Designing a minibinder against the copper chaperone PCu(A)C

The surface our binder covers on PCu(A)C, a copper chaperone from Rheinheimera, is a stretch of strands rich in methionine and histidine, bordered by loops carrying arginine, lysine and proline. The binder has 76 residues, forming an opening loop and three helices.

Target sequence: MLRFFAALLMLSCAMSVNAEPAFSAQESQIRQPMPGRTVTAGYLILHNHSSEMATLVAASSSQFARVELHQHTHKDGMMRMEQISEINIDAGGSVAFEPGGLHLMLFEPKDKLEIGQQIPLTLEFADGQQLALTVPVVATPKR

Starting binder: QTYELYLPSEYYDEDIVNIFFNAMDELYRLRKEGASEEEIEKIFEEILEYLKDYLDPDELEELAEEFKMQIAEEFQ

Computed backbone of the complex, before any changes:
């Protein structure tokens, strides 16, 4: 009586996932470190195209020993820089990393960084998603 | 890991402030790793030389005085 297992082939996987990426970045850049120094800053605008809030929890690059999330704050004529552990991005929203605000702090480059060099950078989100970027090294603007 | 800088923000743009904070962070980490006062002073002079391309002489002198005060406190 049990021969009716039409093996309905459930193949397979879902191929039709042509959706746009959940995340993107624009205006990404890594500042060239001062000569002889081993710390620099990175900036970008991070977009969450998904319908749910996202939480950025880490950044990494194979060209640096460590990357940290930081923010500047201003209080009573004092500038402060603080390491932070996460950044929330509203559904359909964006967060800007910019001088005087949020930034990546990048430590100990593996090699000298030259203007125009393209650096791999990976952003990691709390749900395990990742955004892989290629980010140019640029000069700090002179006044 | 919190760094504080007493500079009037209207005198410096945020890119220069970032360079200063990055430099201070590196100096503090080197000090904790055992760098001598002489090593720190040498790095400080290299930072000042770099900043000559970004700051006018009066701004650079003010920043240099702030550096010296914070470094002196670190080596107390």
């Amino acid at each position: 009586m049990l021969r009716f297992f039409a093996a309905l082939l459930m193949l397979s996987c879902a191929m039709s996932v042509n959706a746009e990426p959940a995340f993107s970045a624009q205006e990404s850049q890594i500042r060239q470190p001062m000569p002889g120094r081993t710390v620099t800053a990175g900036y970008l605008i991070l977009h969450n195209h998904s319908s749910e809030m996202a939480t950025l929890v880490a950044a990494s690059s194979s060209q640096f020993a460590r990357v940290e999330l930081h923010q500047h704050t201003h209080k009573d004529g004092m500038m402060r820089m603080e390491q932070i552990s996460e950044i929330n991005i509203d559904a359909g929203g964006s967060v800007a990393f910019e001088p005087g605000g949020l930034h990546l702090m990048l430590f100990e480059p593996k090699d000298k960084l030259e203007i125009g060099q393209q650096i791999p950078l990976t952003l990691e989100f709390a749900d395990g998603q990742q955004l892989a970027l290629t980010v140019p090294v640029v000069a700090t603007p002179k006044r | 890991q919190t760094y504080e800088l007493y500079l009037p923000s209207e005198y410096y743009d945020e890119d220069i402030v970032n360079i200063f904070f990055n430099a201070m962070d590196e100096l503090y980490r080197l000090r904790k790793e055992g760098a001598s006062e002489e090593e720190i002073e040498k790095i400080f002079e290299e930072i000042l030389e770099y900043l000559k391309d970004y700051l006018d002489p009066d701004e650079l002198e003010e920043l240099a005085e702030e550096f010296k005060m914070q470094i002196a406190e670190e080596f107390q």

Every structure and outcome here is computed rather than measured. Each variant changes the binder and is compared with the working design, the best so far.

In the starting design, binder Tyr50 on helix 2 rests against target Met34 and Pro35. Does Tyr50Glu bind more tightly or more loosely?

Prediction: Far more loosely, with no reliable bound arrangement. A charged carboxylate probably makes a poor substitute for a ring on this nonpolar patch. Tyr50 stays.

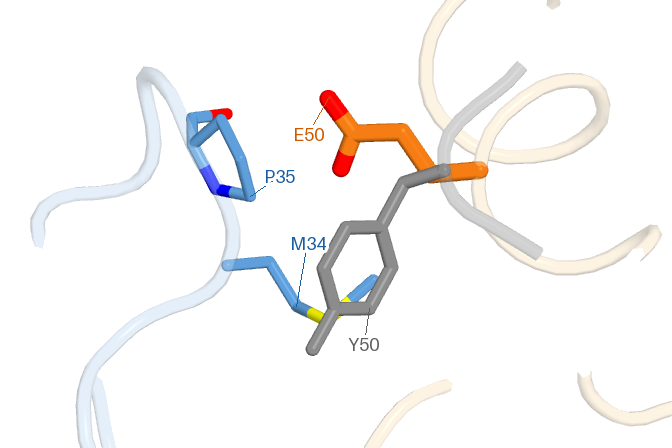
Tyr50Glu beside target Met34 and Pro35, with the old side chain gray, the new one orange and target residues blue. Only one of the repeated predictions is pictured each time, with dashes for its possible hydrogen bonds; some don't hold up in repeat predictions, and the text doesn't count them.

Binder Tyr6, in the opening loop, lies against target Met78. What is the effect of Tyr6Phe?

Prediction: Neutral, so we keep tyrosine. Phenylalanine only grazes target Gly77 and Met78, and the missing hydroxyl seems to matter little.

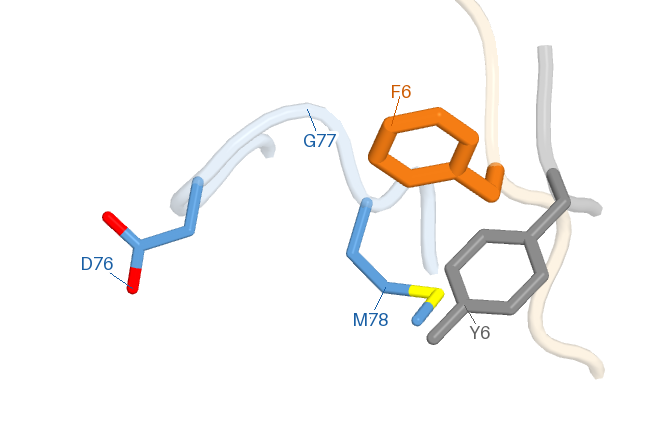
Tyr6Phe with target Asp76, Gly77 and Met78.

Binder Asp53 on helix 2 brushes target Lys142, while Glu59 on helix 3 forms a salt bridge with target Arg143. Is Asp53Trp/Glu59Tyr favourable or unfavourable?

Prediction: Unfavourable, and the binder's placement becomes uncertain. Trading two acids for bulky rings may suit this basic loop poorly, though neither change is tested alone. Both are dropped.

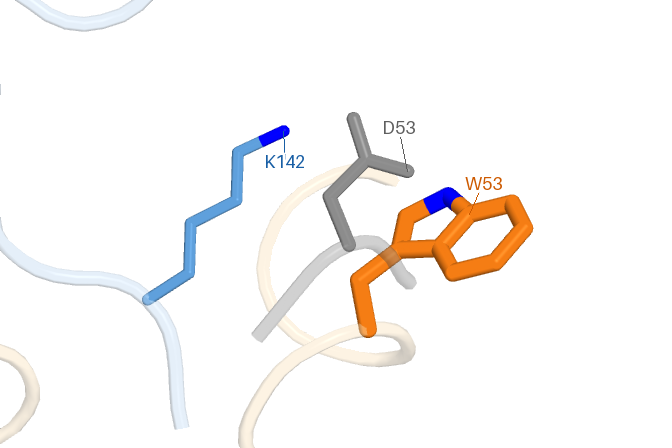
Asp53Trp beside target Lys142.

On helix 1, binder Glu26 pairs with target Arg37 and hydrogen-bonds to Thr38, while binder Arg29 meets target Glu68 and Phe107. On helix 2, binder Ile43 touches target Arg37. Does Glu26Ser/Arg29Lys/Ile43Val qualify as an improvement?

Prediction: It doesn't; binding goes down, and no dependable complex emerges. Serine's lack of charge and reach is a plausible cause, but the three changes come together. We take none forward.

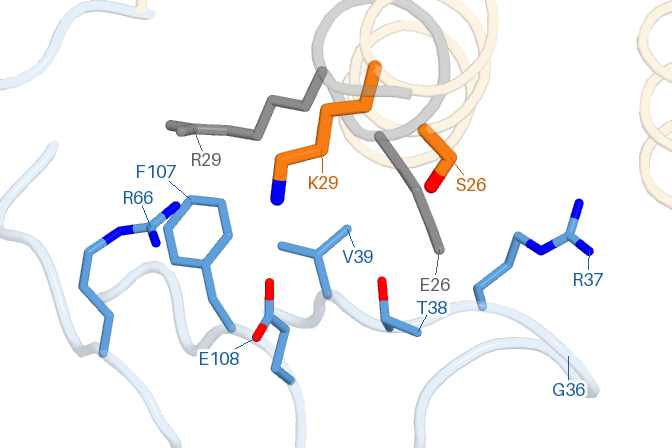
Glu26Ser and Arg29Lys with target Arg37, Thr38, Val39 and Phe107.

Binder Ile19 on helix 1 sits against target Met34 and Thr140. How would Ile19Ser change engagement?

Prediction: It weakens engagement, leaving the binding position unclear. Small, polar serine probably cannot fill the space that isoleucine occupies. The working design stands.

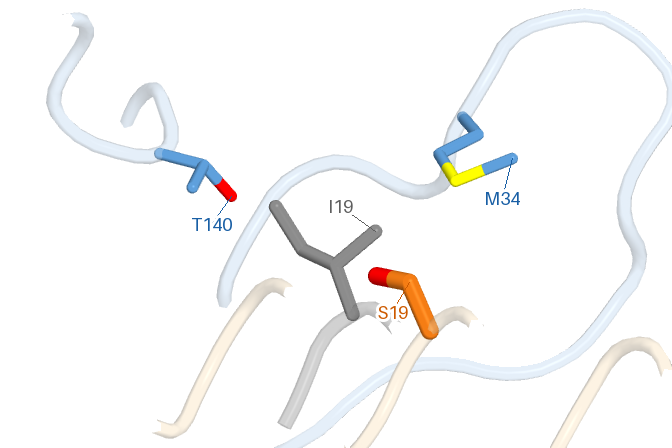
Ile19Ser with target Met34 and Thr140.

Binder Asp13, just before helix 1, touches target Arg143, the salt-bridge partner of binder Glu59. Is Asp13Pro/Glu59Ser a better binder?

Prediction: No, it is on par and is not adopted. Proline still touches the arginine, while serine makes no lasting contact, so the bridge appears dispensable here.

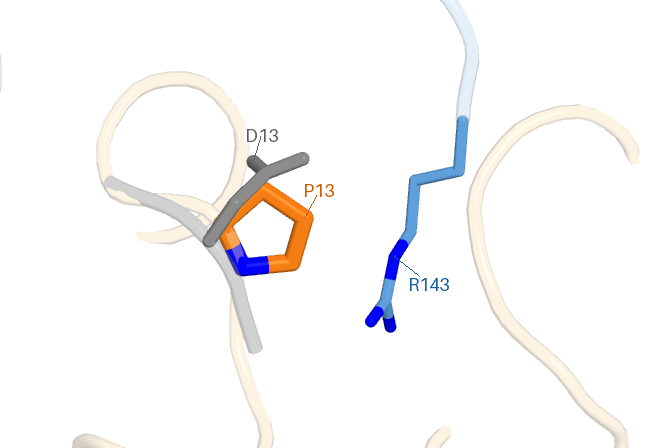
Asp13Pro beside target Arg143.

On helix 1, binder Asn18 hydrogen-bonds to target Tyr43 and His72, and binder Asp25 lies on target Met105. Does Asn18Met/Asp25Thr tighten or loosen binding?

Prediction: It tightens binding greatly and becomes the working design. Met18 settles against target Ala41 and His103, and Thr25 against target Met105 and Phe107. Binder Arg29 switches its salt bridge from target Glu68 to Glu108. These strands seem to prefer less polar partners, though the credit belongs to the pair.

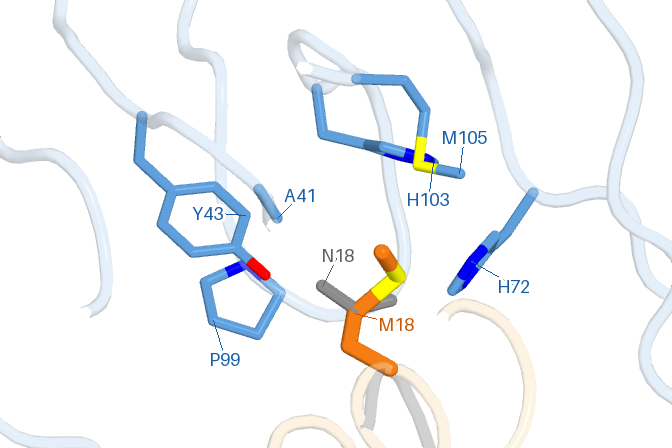
Asn18Met among target Ala41, Tyr43, His72 and His103.

Binder Glu26 lies along target Arg37, Thr38 and Val39, pairing with the arginine and hydrogen-bonding to the threonine's side chain and backbone. What effect does Glu26Lys have?

Prediction: Binding suffers severely, with no trustworthy placement. Lysine brings positive charge toward arginine and cannot accept those hydrogen bonds, which likely explains the loss. Glu26 stays.

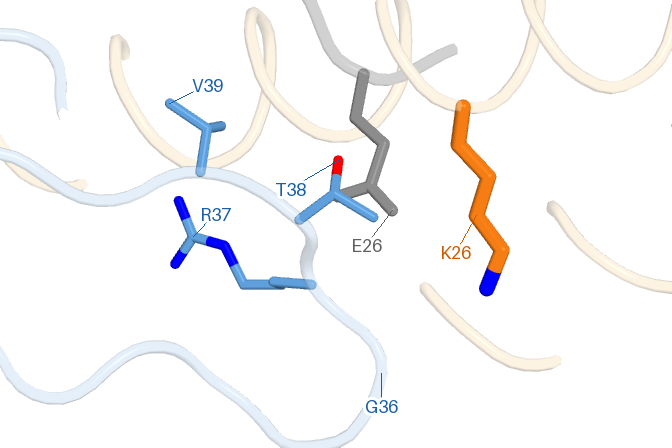
Glu26Lys with target Gly36, Arg37, Thr38 and Val39.

Binder Ile19 now rests on target Thr140. Is Ile19Leu favourable or unfavourable?

Prediction: Favourable, and we carry it forward. Leucine touches the same threonine, binder Ile47 gains contact with target Arg37, and binder Asp15 leaves target Pro99 and Thr140. Different branching may fit better, but the contacts offer no clear explanation.

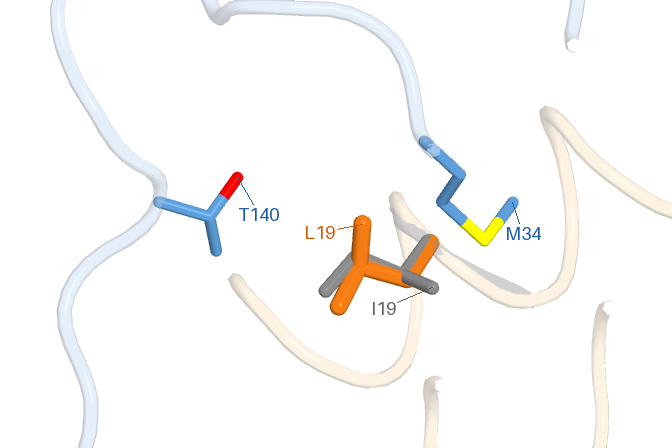
Ile19Leu with target Met34 and Thr140.

Binder Leu7, in the opening loop, makes a backbone hydrogen bond with target Met79. On helix 2, Tyr50 covers target Met34 and Pro35, and binder Tyr54 lies along target Thr140, Pro141 and Lys142, hydrogen-bonding to the threonine's backbone. Does Leu7Phe/Tyr50His/Tyr54Glu earn a place?

Prediction: It doesn't; binding falls sharply. His50 keeps its partners, but Phe7 loses the backbone bond and Glu54 retains only a backbone hydrogen bond to target Arg143. Either loss could contribute, as could the smaller ring at position 50.

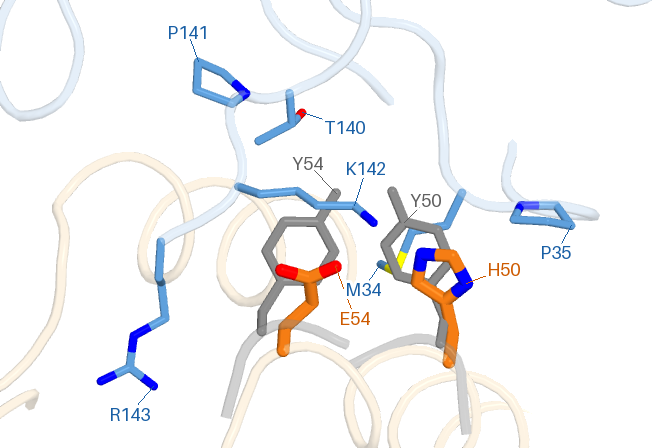
Tyr54Glu and Tyr50His with target Met34, Pro35 and Thr140 through Arg143.

In the opening loop, Leu5 touches target Met81 and bonds to its backbone, while binder Pro8 meets target Met78. Binder Glu14 on helix 1 lies against target Pro99 and Gly100. What would Leu5Phe/Pro8Asn/Glu14Leu do to engagement?

Prediction: It strengthens engagement, and all three changes join the working design. Phe5 makes only glancing contacts, Asn8 keeps target Met78, and Leu14 adds target Met79. Binder Gln1 gains a backbone bond with target Gln83, and binder Leu19 reaches target Met34. Nonpolar leucine beside methionine may help, but its share is not isolated.

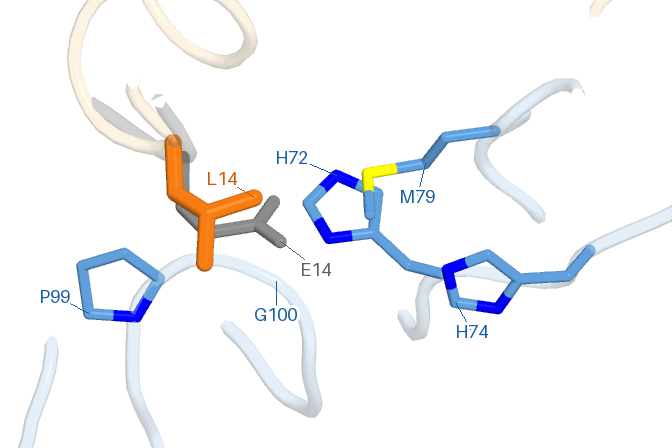
Glu14Leu with target Met79, Pro99 and Gly100.

Binder Phe21 on helix 1 nestles among target His72, Met79, Arg80 and Met81, and binder Arg29 meets target Phe107 and Glu108. Does Phe21Leu/Arg29Tyr make a better binder?

Prediction: No, a much poorer one, which we set aside. Leu21 retains only target Met81, and Tyr29 merely skims target Arg66. Losing the broad phenylalanine ring is a likely cost, though position 29 loses contacts too.

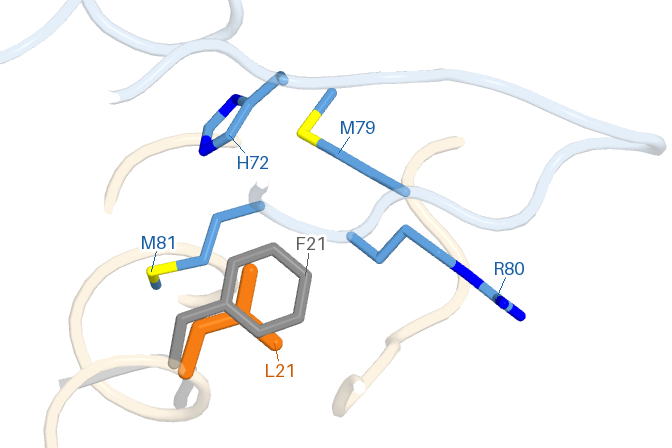
Phe21Leu among target His72, Met79, Arg80 and Met81.

Binder Glu4, in the opening loop, hardly reaches target Arg80, and binder Ile43 leans on target Arg37. Does Glu4Thr/Ile43Val bind more tightly or more loosely?

Prediction: Neither; it binds about as well, and the working design stands. Thr4 makes a backbone hydrogen bond to target Arg80, and valine appears large enough to preserve the Arg37 contact.

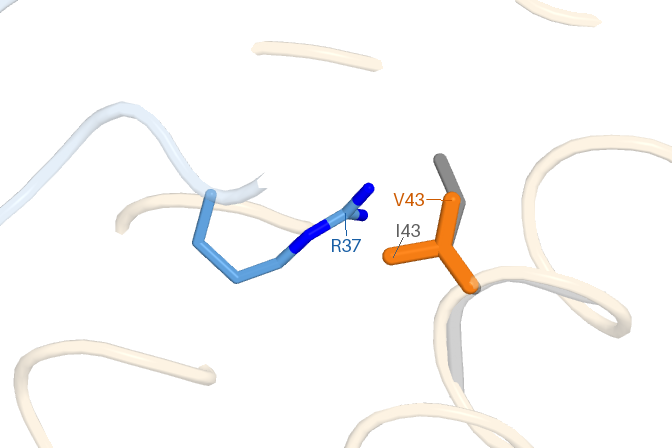
Ile43Val beside target Arg37.

Binder Asp15 on helix 1 pairs with target Arg31 and touches Thr140, while binder Tyr50 covers target Met34 and Pro35. How should we characterise Asp15Glu/Tyr50Glu?

Prediction: Strongly unfavourable, so neither is kept. Glu15 preserves its salt bridge, and Glu50 gains one with target Arg37 but loses Pro35. Since Tyr50Glu alone is also damaging, the missing ring is the likelier cause.

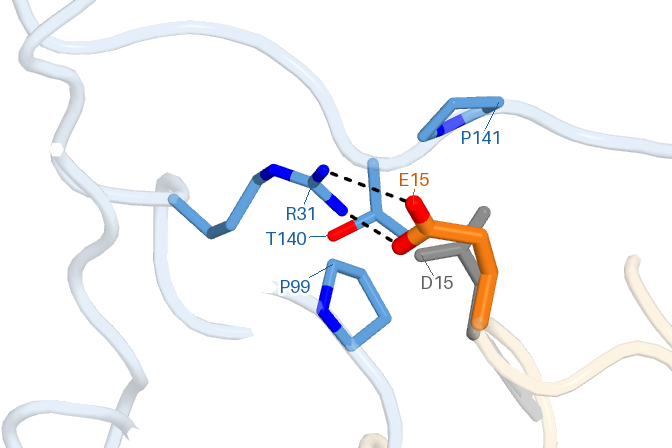
Asp15Glu with target Arg31, Pro99, Thr140 and Pro141.

Binder Thr2, in the opening loop, grazes target Glu82. Binder Arg29 touches target Phe107 and pairs with Glu108 near the like-charged Arg66, while binder Ile43 meets target Arg37. Is Thr2Ser/Arg29Leu/Ile43Val favourable or unfavourable?

Prediction: Neither; it looks neutral and is not adopted. Ser2 has no stable contact, while Leu29 keeps target Phe107 and Val43 keeps target Arg37. The salt bridges of binder positions 26 and 29 both disappear, suggesting that neither is essential while other contacts remain.

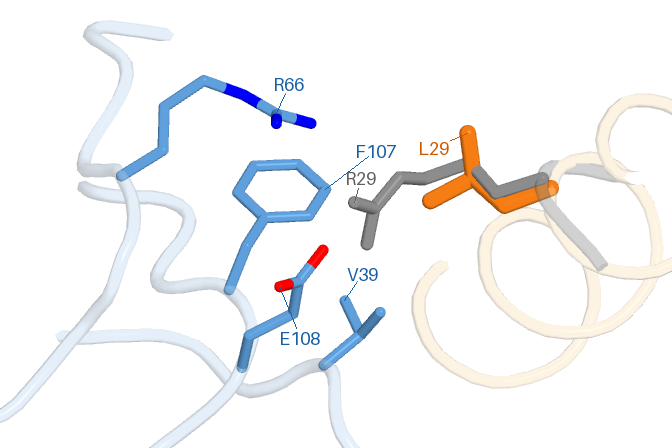
Arg29Leu with target Val39, Arg66, Phe107 and Glu108.

Binder Tyr3, in the opening loop, touches target His70 and Met81. Binder Glu26 pairs with target Arg37 and hydrogen-bonds to Thr38 and Val39. Does Tyr3Phe/Glu26Phe qualify as an improvement?

Prediction: It doesn't; binding drops steeply, and we keep neither change. Phe3 holds target Met81, but Phe26 touches only target Arg37. The binder shifts, losing backbone bonds to target Met79 and Gln83. A ring's inability to replace glutamate's hydrogen bonds is the probable cause, although Tyr3Phe may contribute.

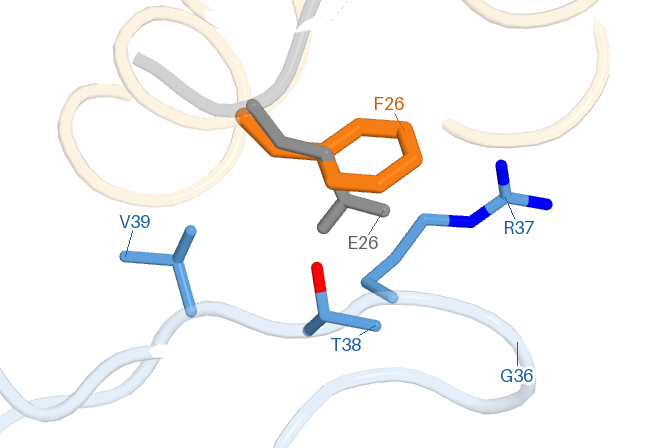
Glu26Phe with target Gly36, Arg37, Thr38 and Val39.

The best design overall carries Leu5Phe/Pro8Asn/Glu14Leu/Asn18Met/Ile19Leu/Asp25Thr and is predicted to bind far better than the start, with a confidently modelled interface.

Final binder: QTYEFYLNSEYYDLDIVMLFFNAMTELYRLRKEGASEEEIEKIFEEILEYLKDYLDPDELEELAEEFKMQIAEEFQ

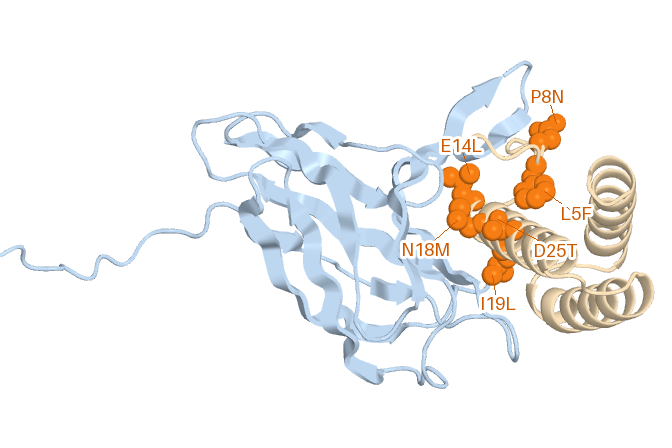
The final complex, with the target pale blue, the binder pale orange and the changed side chains as orange spheres.

What, then, does this target want? The predictions favour a largely nonpolar face on helix 1: Leu14 by target Met79 and Pro99, Met18 by target His72 and His103, Leu19 by target Met34 and Thr140, Phe21 among target His72, Met79 and Met81, and uncharged Thr25 by target Met105 and Phe107. Of these, only position 19 is tested alone.

Around that face, they favour Glu26 hydrogen-bonding to target Thr38 and Val39, Tyr50 over target Met34 and Pro35, and probably Tyr54 along the target's Thr140 loop, with the binder's opening loop bonded to the target backbone. Binder positions 6 and 43 appear to tolerate conservative changes. The predictions argue against a small polar residue at 19, a positive charge or lost hydrogen bonds at 26, and an acid at 50, even one that gains a salt bridge.